# Refining a minibinder against a Deinococcus DNA-binding domain

A tryptophan sits at the heart of this binding site, beside a histidine and near a phenylalanine, with aliphatic and charged residues on the surrounding helices. The target is a methylated-DNA-[protein]-cysteine S-methyltransferase DNA binding domain-containing protein from Deinococcus, possibly just one domain of it.

Target sequence: MKYTGTSMDEAFKKAVVQVVLGIPYGQTMSYGGVALEAGYPGYARHVGNLLAGLSEDDAFEVPWHRVINRSRGISTYRRGIGDLQRKLLVAEGVTFKGEKIAKEHFLG

Starting binder, a helical protein of 77 residues: SLSPEEAERRMIILQYLPKSALEGLIKSGDLALAEDLLSTFRRYLEEASEEYRPSIRRAIGRLEAVIEEIKRRRAAQ

The predicted pose of the binder on its target:
């Protein structure tokens, strides 16, 4: 379906941001879960790219730290920010079993 | 695919502290973690390109405010 007056990228961004804003304190969702909830199943990589490219103002407002990979792991260690994301989640009471977030903190 | 400049920008943006994370630090009251994060962001500041230093300084200021708020809540209990 084509959007008149709104680009595909803008509609995608709006939908993803609304899903991520809805992830409760102390809970997480996978990139794929976010994509599915936003109405774009199969767009997990696009969600990751969107979150990584948020403006400073959007990155302040959007709880990007609550989005993790489908294996309940942090995928940002390779980029040098995995420790930050882990610390932010620990501050919200999220527990880890090794590198994996405990299932009670994972919405899918 | 990512150019080196895009990759650096994305890494720096992901280092910003979301408002919800700052609220989470206050809610937890974990002063040691907040101070560890402050130390981490001060290290980021030393390593960052000039383009990102103002944003990192803003994050540092927010962490300092969080630490003061945690201390205030402890004193009020």

All structures and binding effects described here were predicted by computation, not measured in a laboratory. Each round made substitutions in the binder and compared the result with the baseline, the best design up to that point.

## Round 1: K19P/L37E

K19P/L37E was strongly disfavored by the calculation, and the starting design remained the baseline. Binder Lys19, in helix 2, had lain against target Phe60, hydrogen-bonded to it backbone to backbone, and formed a salt bridge with target Glu61. Leu37, in binder helix 3, had rested on target Lys87. The variant could not be docked reliably. Proline lacks both a charge and a backbone NH, while glutamate put a charge at a hydrophobic position, so either could have been responsible.

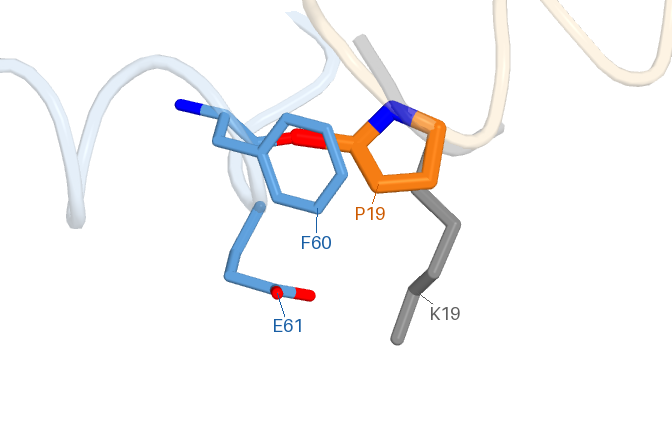
K19P beside target Phe60 and Glu61, with the old side chain in gray, the new one in orange and target residues in blue. Only one of the repeated predictions is pictured each time, with dashes for its possible hydrogen bonds; the description keeps to bonds found in a majority of the models.

## Round 2: K27R

K27R was predicted to be neutral and was not kept. At this position in binder helix 2, lysine and arginine both lay against target Tyr25, as might be expected of two long, positive side chains next to an aromatic ring.

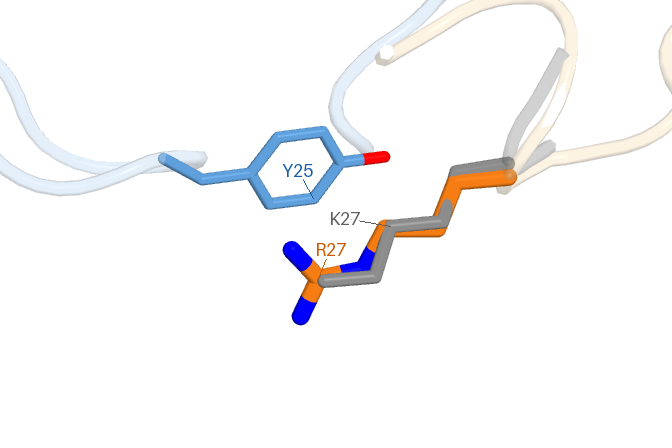
K27R and target Tyr25.

## Round 3: I12R/L17I

I12R/L17I outperformed the baseline in silico and replaced it. Position 12, in binder helix 1, had no persistent target contact as either residue. In the following loop, Leu17 had packed against target Leu88, whereas Ile17 only grazed target Phe60. The contacts did not explain the gain, and neither substitution could be credited alone.

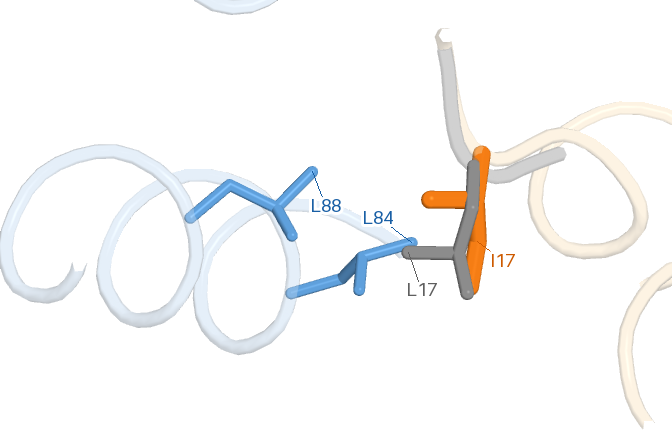
L17I with target Leu84 and Leu88.

## Round 4: S55Q/R62F

S55Q/R62F was computed to be unfavorable and was dropped. In binder helix 4, Ser55 had hydrogen-bonded to target Glu56, which the longer glutamine hardly reached. Phe62 lay on target Phe60 just as Arg62 had, and binder Leu14 lost contact with target Ile81. Pairing the aromatic rings apparently did not make up for these losses.

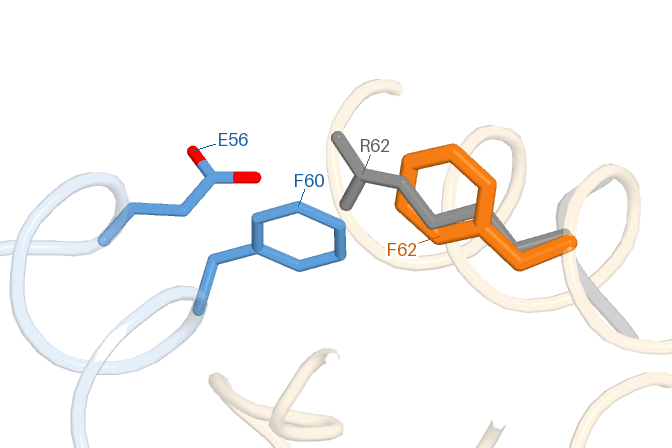
R62F with target Glu56 and Phe60.

## Round 5: R10S/P18F

R10S/P18F was predicted to weaken binding greatly, so the baseline stood. Arg10, in binder helix 1, had only brushed target Arg79, but Pro18, in the binder's loop, had nestled against target Pro63, Trp64 and His65. No dependable binding geometry emerged for the variant. Phenylalanine may have been too bulky for the proline's place, although its effect was not isolated.

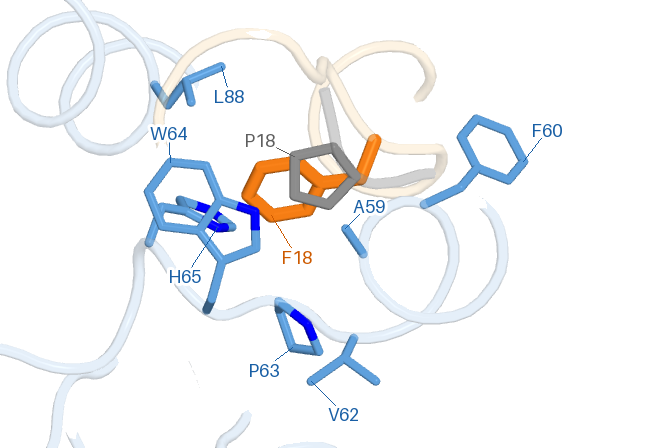
P18F among target residues including Pro63, Trp64 and His65.

## Round 6: G24K/L33A

G24K/L33A underperformed badly in silico and was discarded. Lys24, in binder helix 2, leaned on target Tyr25, which glycine had merely skimmed, but binder Lys27 lost that same contact. In helix 3, Leu33 had covered target Lys87 and Ala91, while alanine only just reached Ala91. Binder Ala21 also left target Leu88, although Leu37 picked it up. The loss of hydrophobic cover at position 33 was a plausible cause.

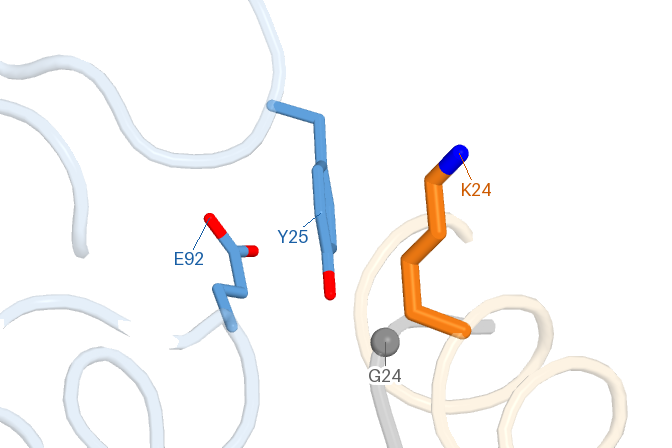
G24K with target Tyr25 and Glu92.

## Round 7: L22E/S28D

The calculation disfavored L22E/S28D, and the baseline was unchanged. Both substitutions added negative charge to binder helix 2. Leu22 had packed against target Phe60, but glutamate made only glancing contact, and position 28 stayed at the fringe of target Ala91. The binder shifted, gaining hydrogen bonds to target Arg66 and Lys87 while slipping off Tyr25. Carboxylates probably suited these nonpolar neighbors poorly.

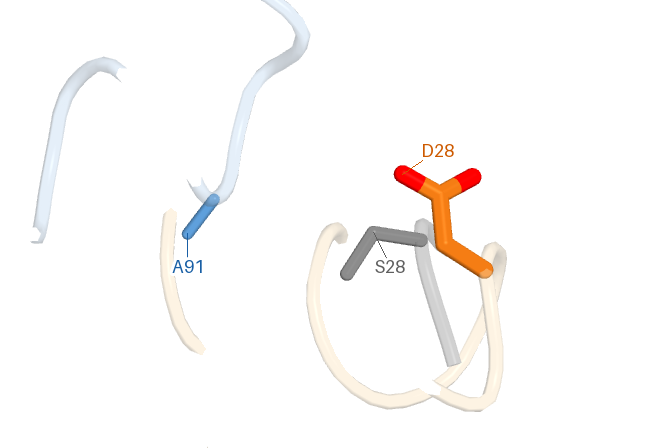
S28D and target Ala91.

## Round 8: F41Y

F41Y was predicted to strengthen binding and became the baseline. In binder helix 3, tyrosine preserved the ring's contact with target Leu84. Elsewhere, binder Met11 met target Ile81, Pro18 traded target Pro63 for Leu88, and Ser20 gained a hydrogen bond to target Arg66, while Ser55 lost its bond to target Glu56. The added hydroxyl had no identified target partner, so the benefit may have come from a subtle reseating of the binder.

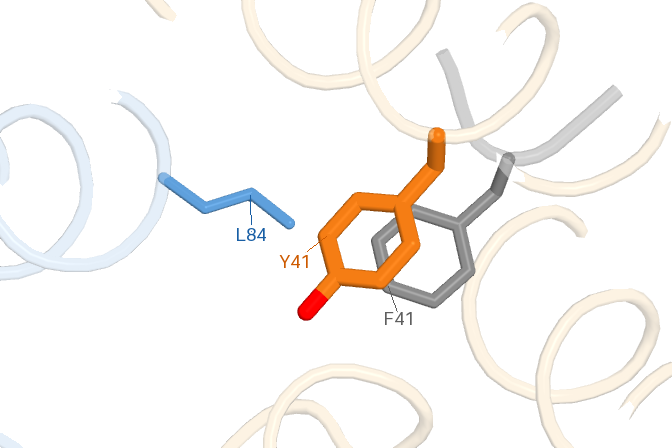
F41Y and target Leu84.

## Round 9: E6D/R9Y

E6D/R9Y was computed to be highly unfavorable and was not adopted. Both positions, in binder helix 1, had made little or no target contact. Asp6 now formed a salt bridge with target Arg79, and Tyr9 spread across target Ala52, Arg79 and Ile81. However, binder Arg10 left target Tyr77 for Ile81, Met11 lost Ile81, and Pro18 lost target Leu88. The new contacts may have come at the expense of a better arrangement.

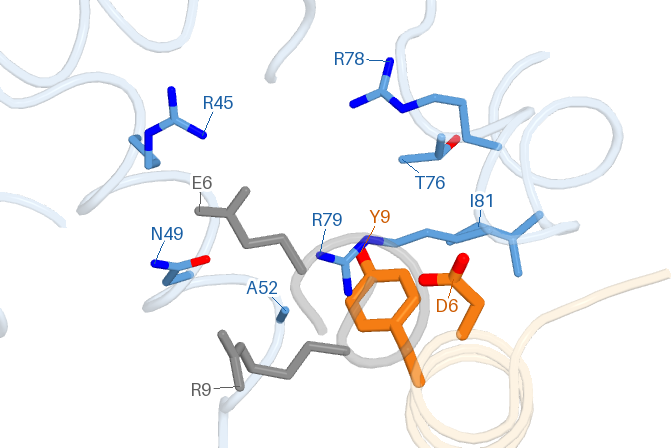
R9Y and E6D near target residues including Ala52, Arg79 and Ile81.

## Round 10: P18A/S28K

P18A/S28K was predicted to be severely deleterious, leaving the baseline in place. Binder Pro18 had fitted against target Trp64, His65 and Leu88, whereas alanine made only faint contacts from target Ala59 to His65. Binder Ile13 also lost Trp64. Lys28 reached the backbone of target Val90 with a hydrogen bond that serine had not made, but this apparently could not replace the packing around the tryptophan.

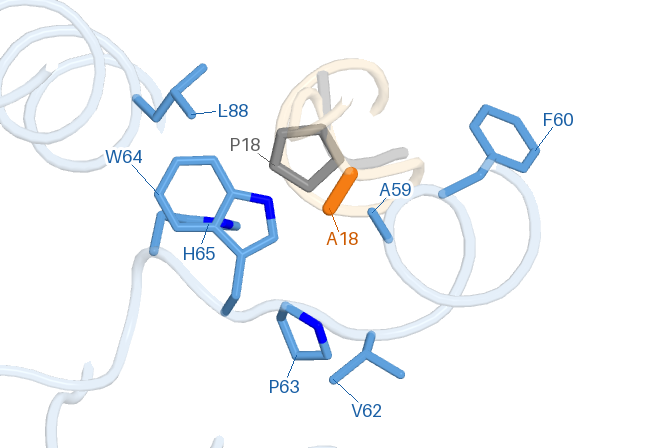
P18A among target residues including Trp64, His65 and Leu88.

## Round 11: S28K/V66A

S28K/V66A made no clear difference in silico and was set aside. Binder Lys28 only skirted target Val90, Ala91 and Gly93, and position 66, in binder helix 4, had no lasting target contact before or after. Since Lys28 was tolerated here, P18A was the likelier source of the loss in round 10.

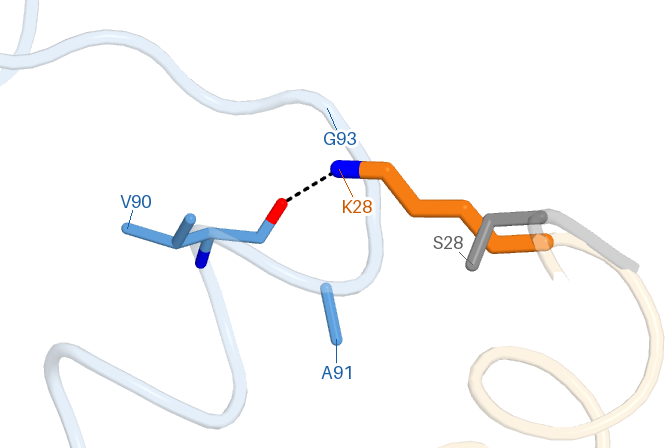
S28K with target Val90, Ala91 and Gly93.

## Round 12: A7Q/L33F

The calculation heavily disfavored A7Q/L33F, and it went no further. Position 7, in binder helix 1, stayed clear of the target. Leu33 had sat on target Val90 and Ala91, while phenylalanine sat on Lys87 and Ala91. The whole binder moved, and its first helix lost contacts with target Tyr77 and Leu84. The larger ring may have forced that movement, but A7Q could not be ruled out.

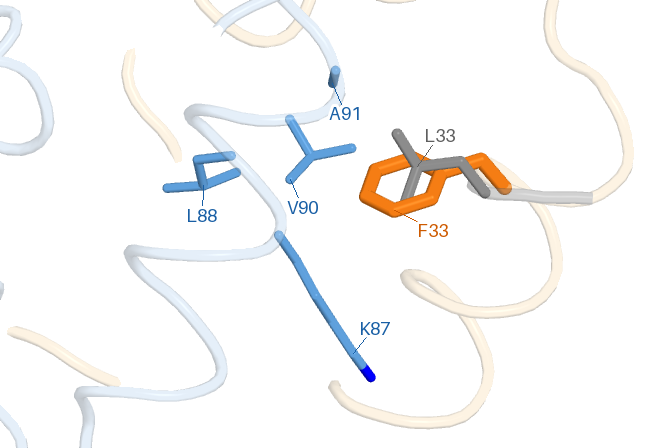
L33F with target Lys87, Leu88, Val90 and Ala91.

## Round 13: I17F/K19F

I17F/K19F was predicted to weaken binding substantially and was rejected. Binder Phe17 contacted target Leu88, as isoleucine had in this baseline. Phe19 kept both the packing and the backbone hydrogen bond with target Phe60, but could not form the salt bridge with target Glu61. Binder Ser20 also lost a hydrogen bond to target Glu92. The missing charge pair was a reasonable suspect, as was the extra bulk in the loop.

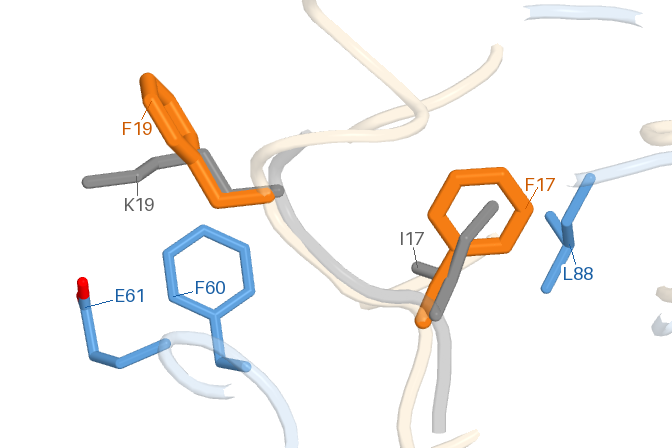
K19F and I17F with target Phe60, Glu61 and Leu88.

## Round 14: E6Q/A7E

E6Q/A7E fell far short of the baseline in silico and was not retained. Neither position in binder helix 1 held a stable target contact before or after. Nearby, Arg10, Met11 and Leu14 lost target Tyr77, Ile81 and Leu84, respectively, while Ile13 gained Ile81. The same changes had accompanied A7Q in round 12, hinting that replacing Ala7 disturbed this helix indirectly.

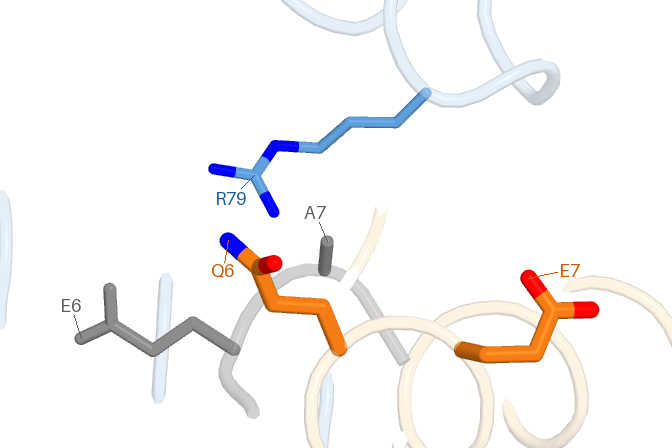
E6Q and A7E near target Arg79, with the old binder laid onto the new pose.

## Round 15: R10D/P18D

R10D/P18D was computed to be very unfavorable, and the baseline held. Binder position 10 switched from target Tyr77 to Arg78. Asp18 touched target Phe60 and the stretch from Val62 to His65, hydrogen-bonding to the histidine, but lacked proline's contact with target Leu88. Binder Ser20 lost its bonds to target Arg66 and Glu92. Placing a charge in this largely nonpolar niche may have cost more than the new bond returned.

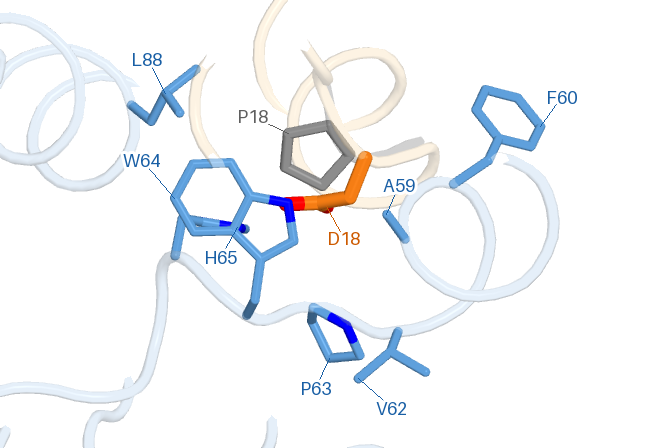
P18D among target residues including Phe60, Trp64, His65 and Leu88.

## Round 16: K27R/L37V

K27R/L37V was predicted to be beneficial and was carried forward as the baseline. Binder Arg27 settled on target Tyr25, which lysine had by then only grazed, and Val37 kept leucine's contacts with target Lys87 and Leu88. Binder Ala21 and Ser28 gained target His65 and Ala91, respectively, while Leu14 left target Leu84 and both Ile17 and Pro18 left Leu88. The smaller valine may have let helix 2 sit closer. K27R alone had been neutral, but on an earlier baseline, so the credit remained uncertain.

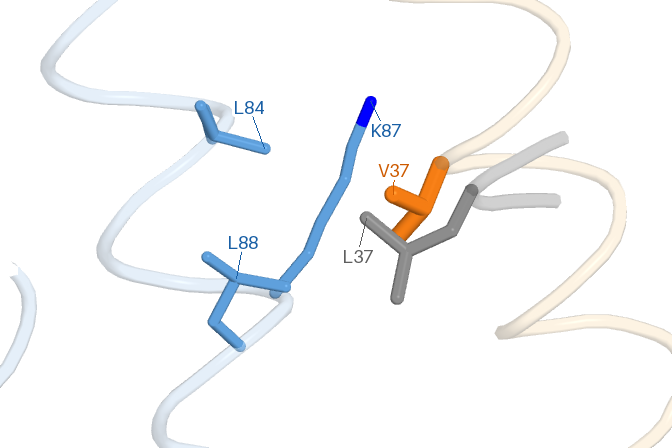
L37V with target Leu84, Lys87 and Leu88.

## Round 17: V37F

V37F was strongly disfavored by the calculation, so valine stayed. Binder Phe37 added target Leu84 to the contacts with Lys87 and Leu88, and Leu14 and Pro18 regained packing. Yet binder Ala21 and Ser28 lost the contacts acquired in round 16, and Tyr16 lost target Ser55. This single substitution suggested that a large ring here propped helix 2 away from the target.

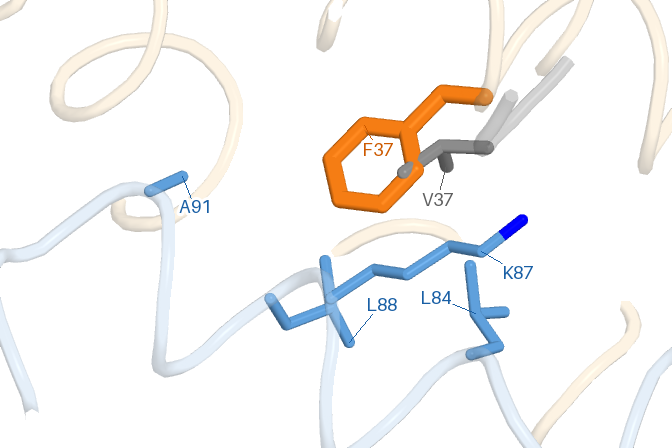
V37F with target Leu84, Lys87, Leu88 and Ala91.

## Round 18: Y16Q/L33K

Y16Q/L33K underperformed in silico and was not kept. Tyr16, in the binder's loop, had spanned target Ser55, Glu56 and Ala59, whereas glutamine touched Ala59 and Phe60. Binder Lys33 retained target Val90 and Ala91 but not Lys87, possibly through charge repulsion. Binder Leu25 and Ser28 also came off Ala91, and Glu6 lost a salt bridge with target Arg45. Either substitution could have loosened the fit.

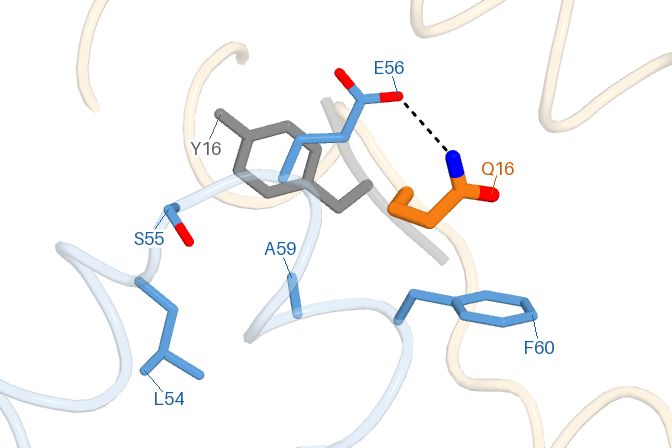
Y16Q with target residues including Ser55, Glu56, Ala59 and Phe60.

## Round 19: R10M/L14K

R10M/L14K was predicted to be neutral, and the baseline was retained. In binder helix 1, Arg10 had rested on target Tyr31 and Ala52, while methionine turned to target Ile81. Lys14 contacted Ile81 as leucine had, presumably through its aliphatic stem. This region appeared to accept more than one arrangement of long side chains.

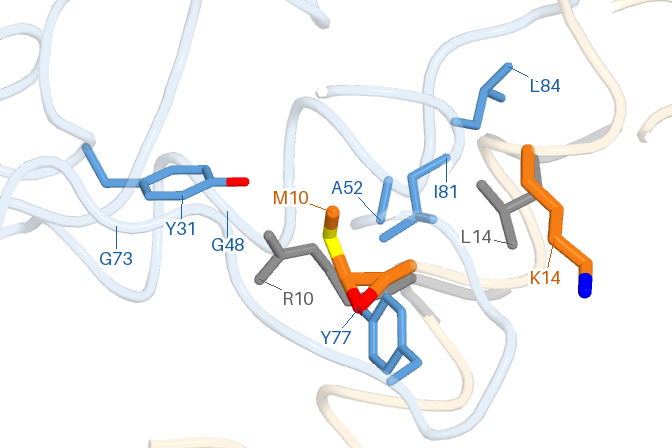
R10M and L14K with target residues including Tyr31, Ala52 and Ile81.

## The resulting design

The best design came from round 16 and carried I12R/L17I/K27R/L37V/F41Y. It outperformed the starting binder in silico by a wide margin, and its interface was predicted with confidence.

Final binder sequence: SLSPEEAERRMRILQYIPKSALEGLIRSGDLALAEDVLSTYRRYLEEASEEYRPSIRRAIGRLEAVIEEIKRRRAAQ

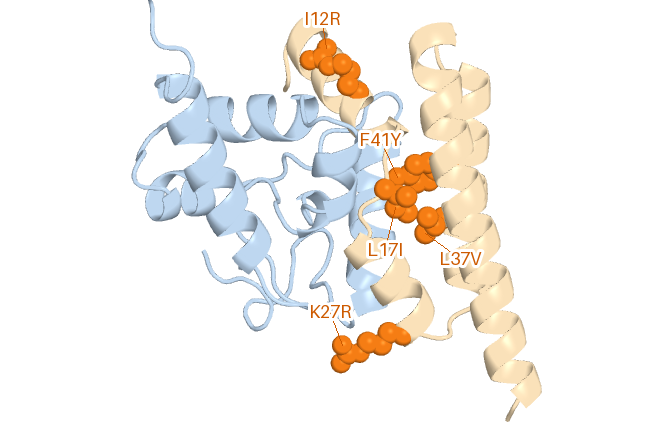
The final complex, with the target in pale blue, the binder in pale orange and side chains that differ from the start as orange spheres.

## What the target wants

At the center, the predictions favored binder Pro18 against target Trp64 and His65, next to Lys19, which engaged target Phe60 and Glu61. Every variant that replaced either residue was computed to be far worse, though each also carried another substitution. Binder Tyr16 and Arg58 extended this region through ring packing and a salt bridge at target Glu56.

Along the target helix bearing Leu84, Lys87, Leu88, Val90 and Ala91, the calculations favored well-sized hydrophobic side chains: leucine at binder position 33, a compact valine at 37 and tyrosine at 41. The evidence was most direct for Tyr41 over phenylalanine and Val37 over phenylalanine, each tested alone. Binder Asp36 and Thr40 supplied polar partners for target Lys87, and Arg27 covered target Tyr25.

The predictions argued against bulk at binder position 37 and, less directly, against replacing Ala7 or Leu33, or putting acids beside nonpolar target surfaces at positions 18 and 22. Extra contacts were no guarantee of a better predicted outcome. The favored changes at the interface were conservative ones that kept the central contacts intact.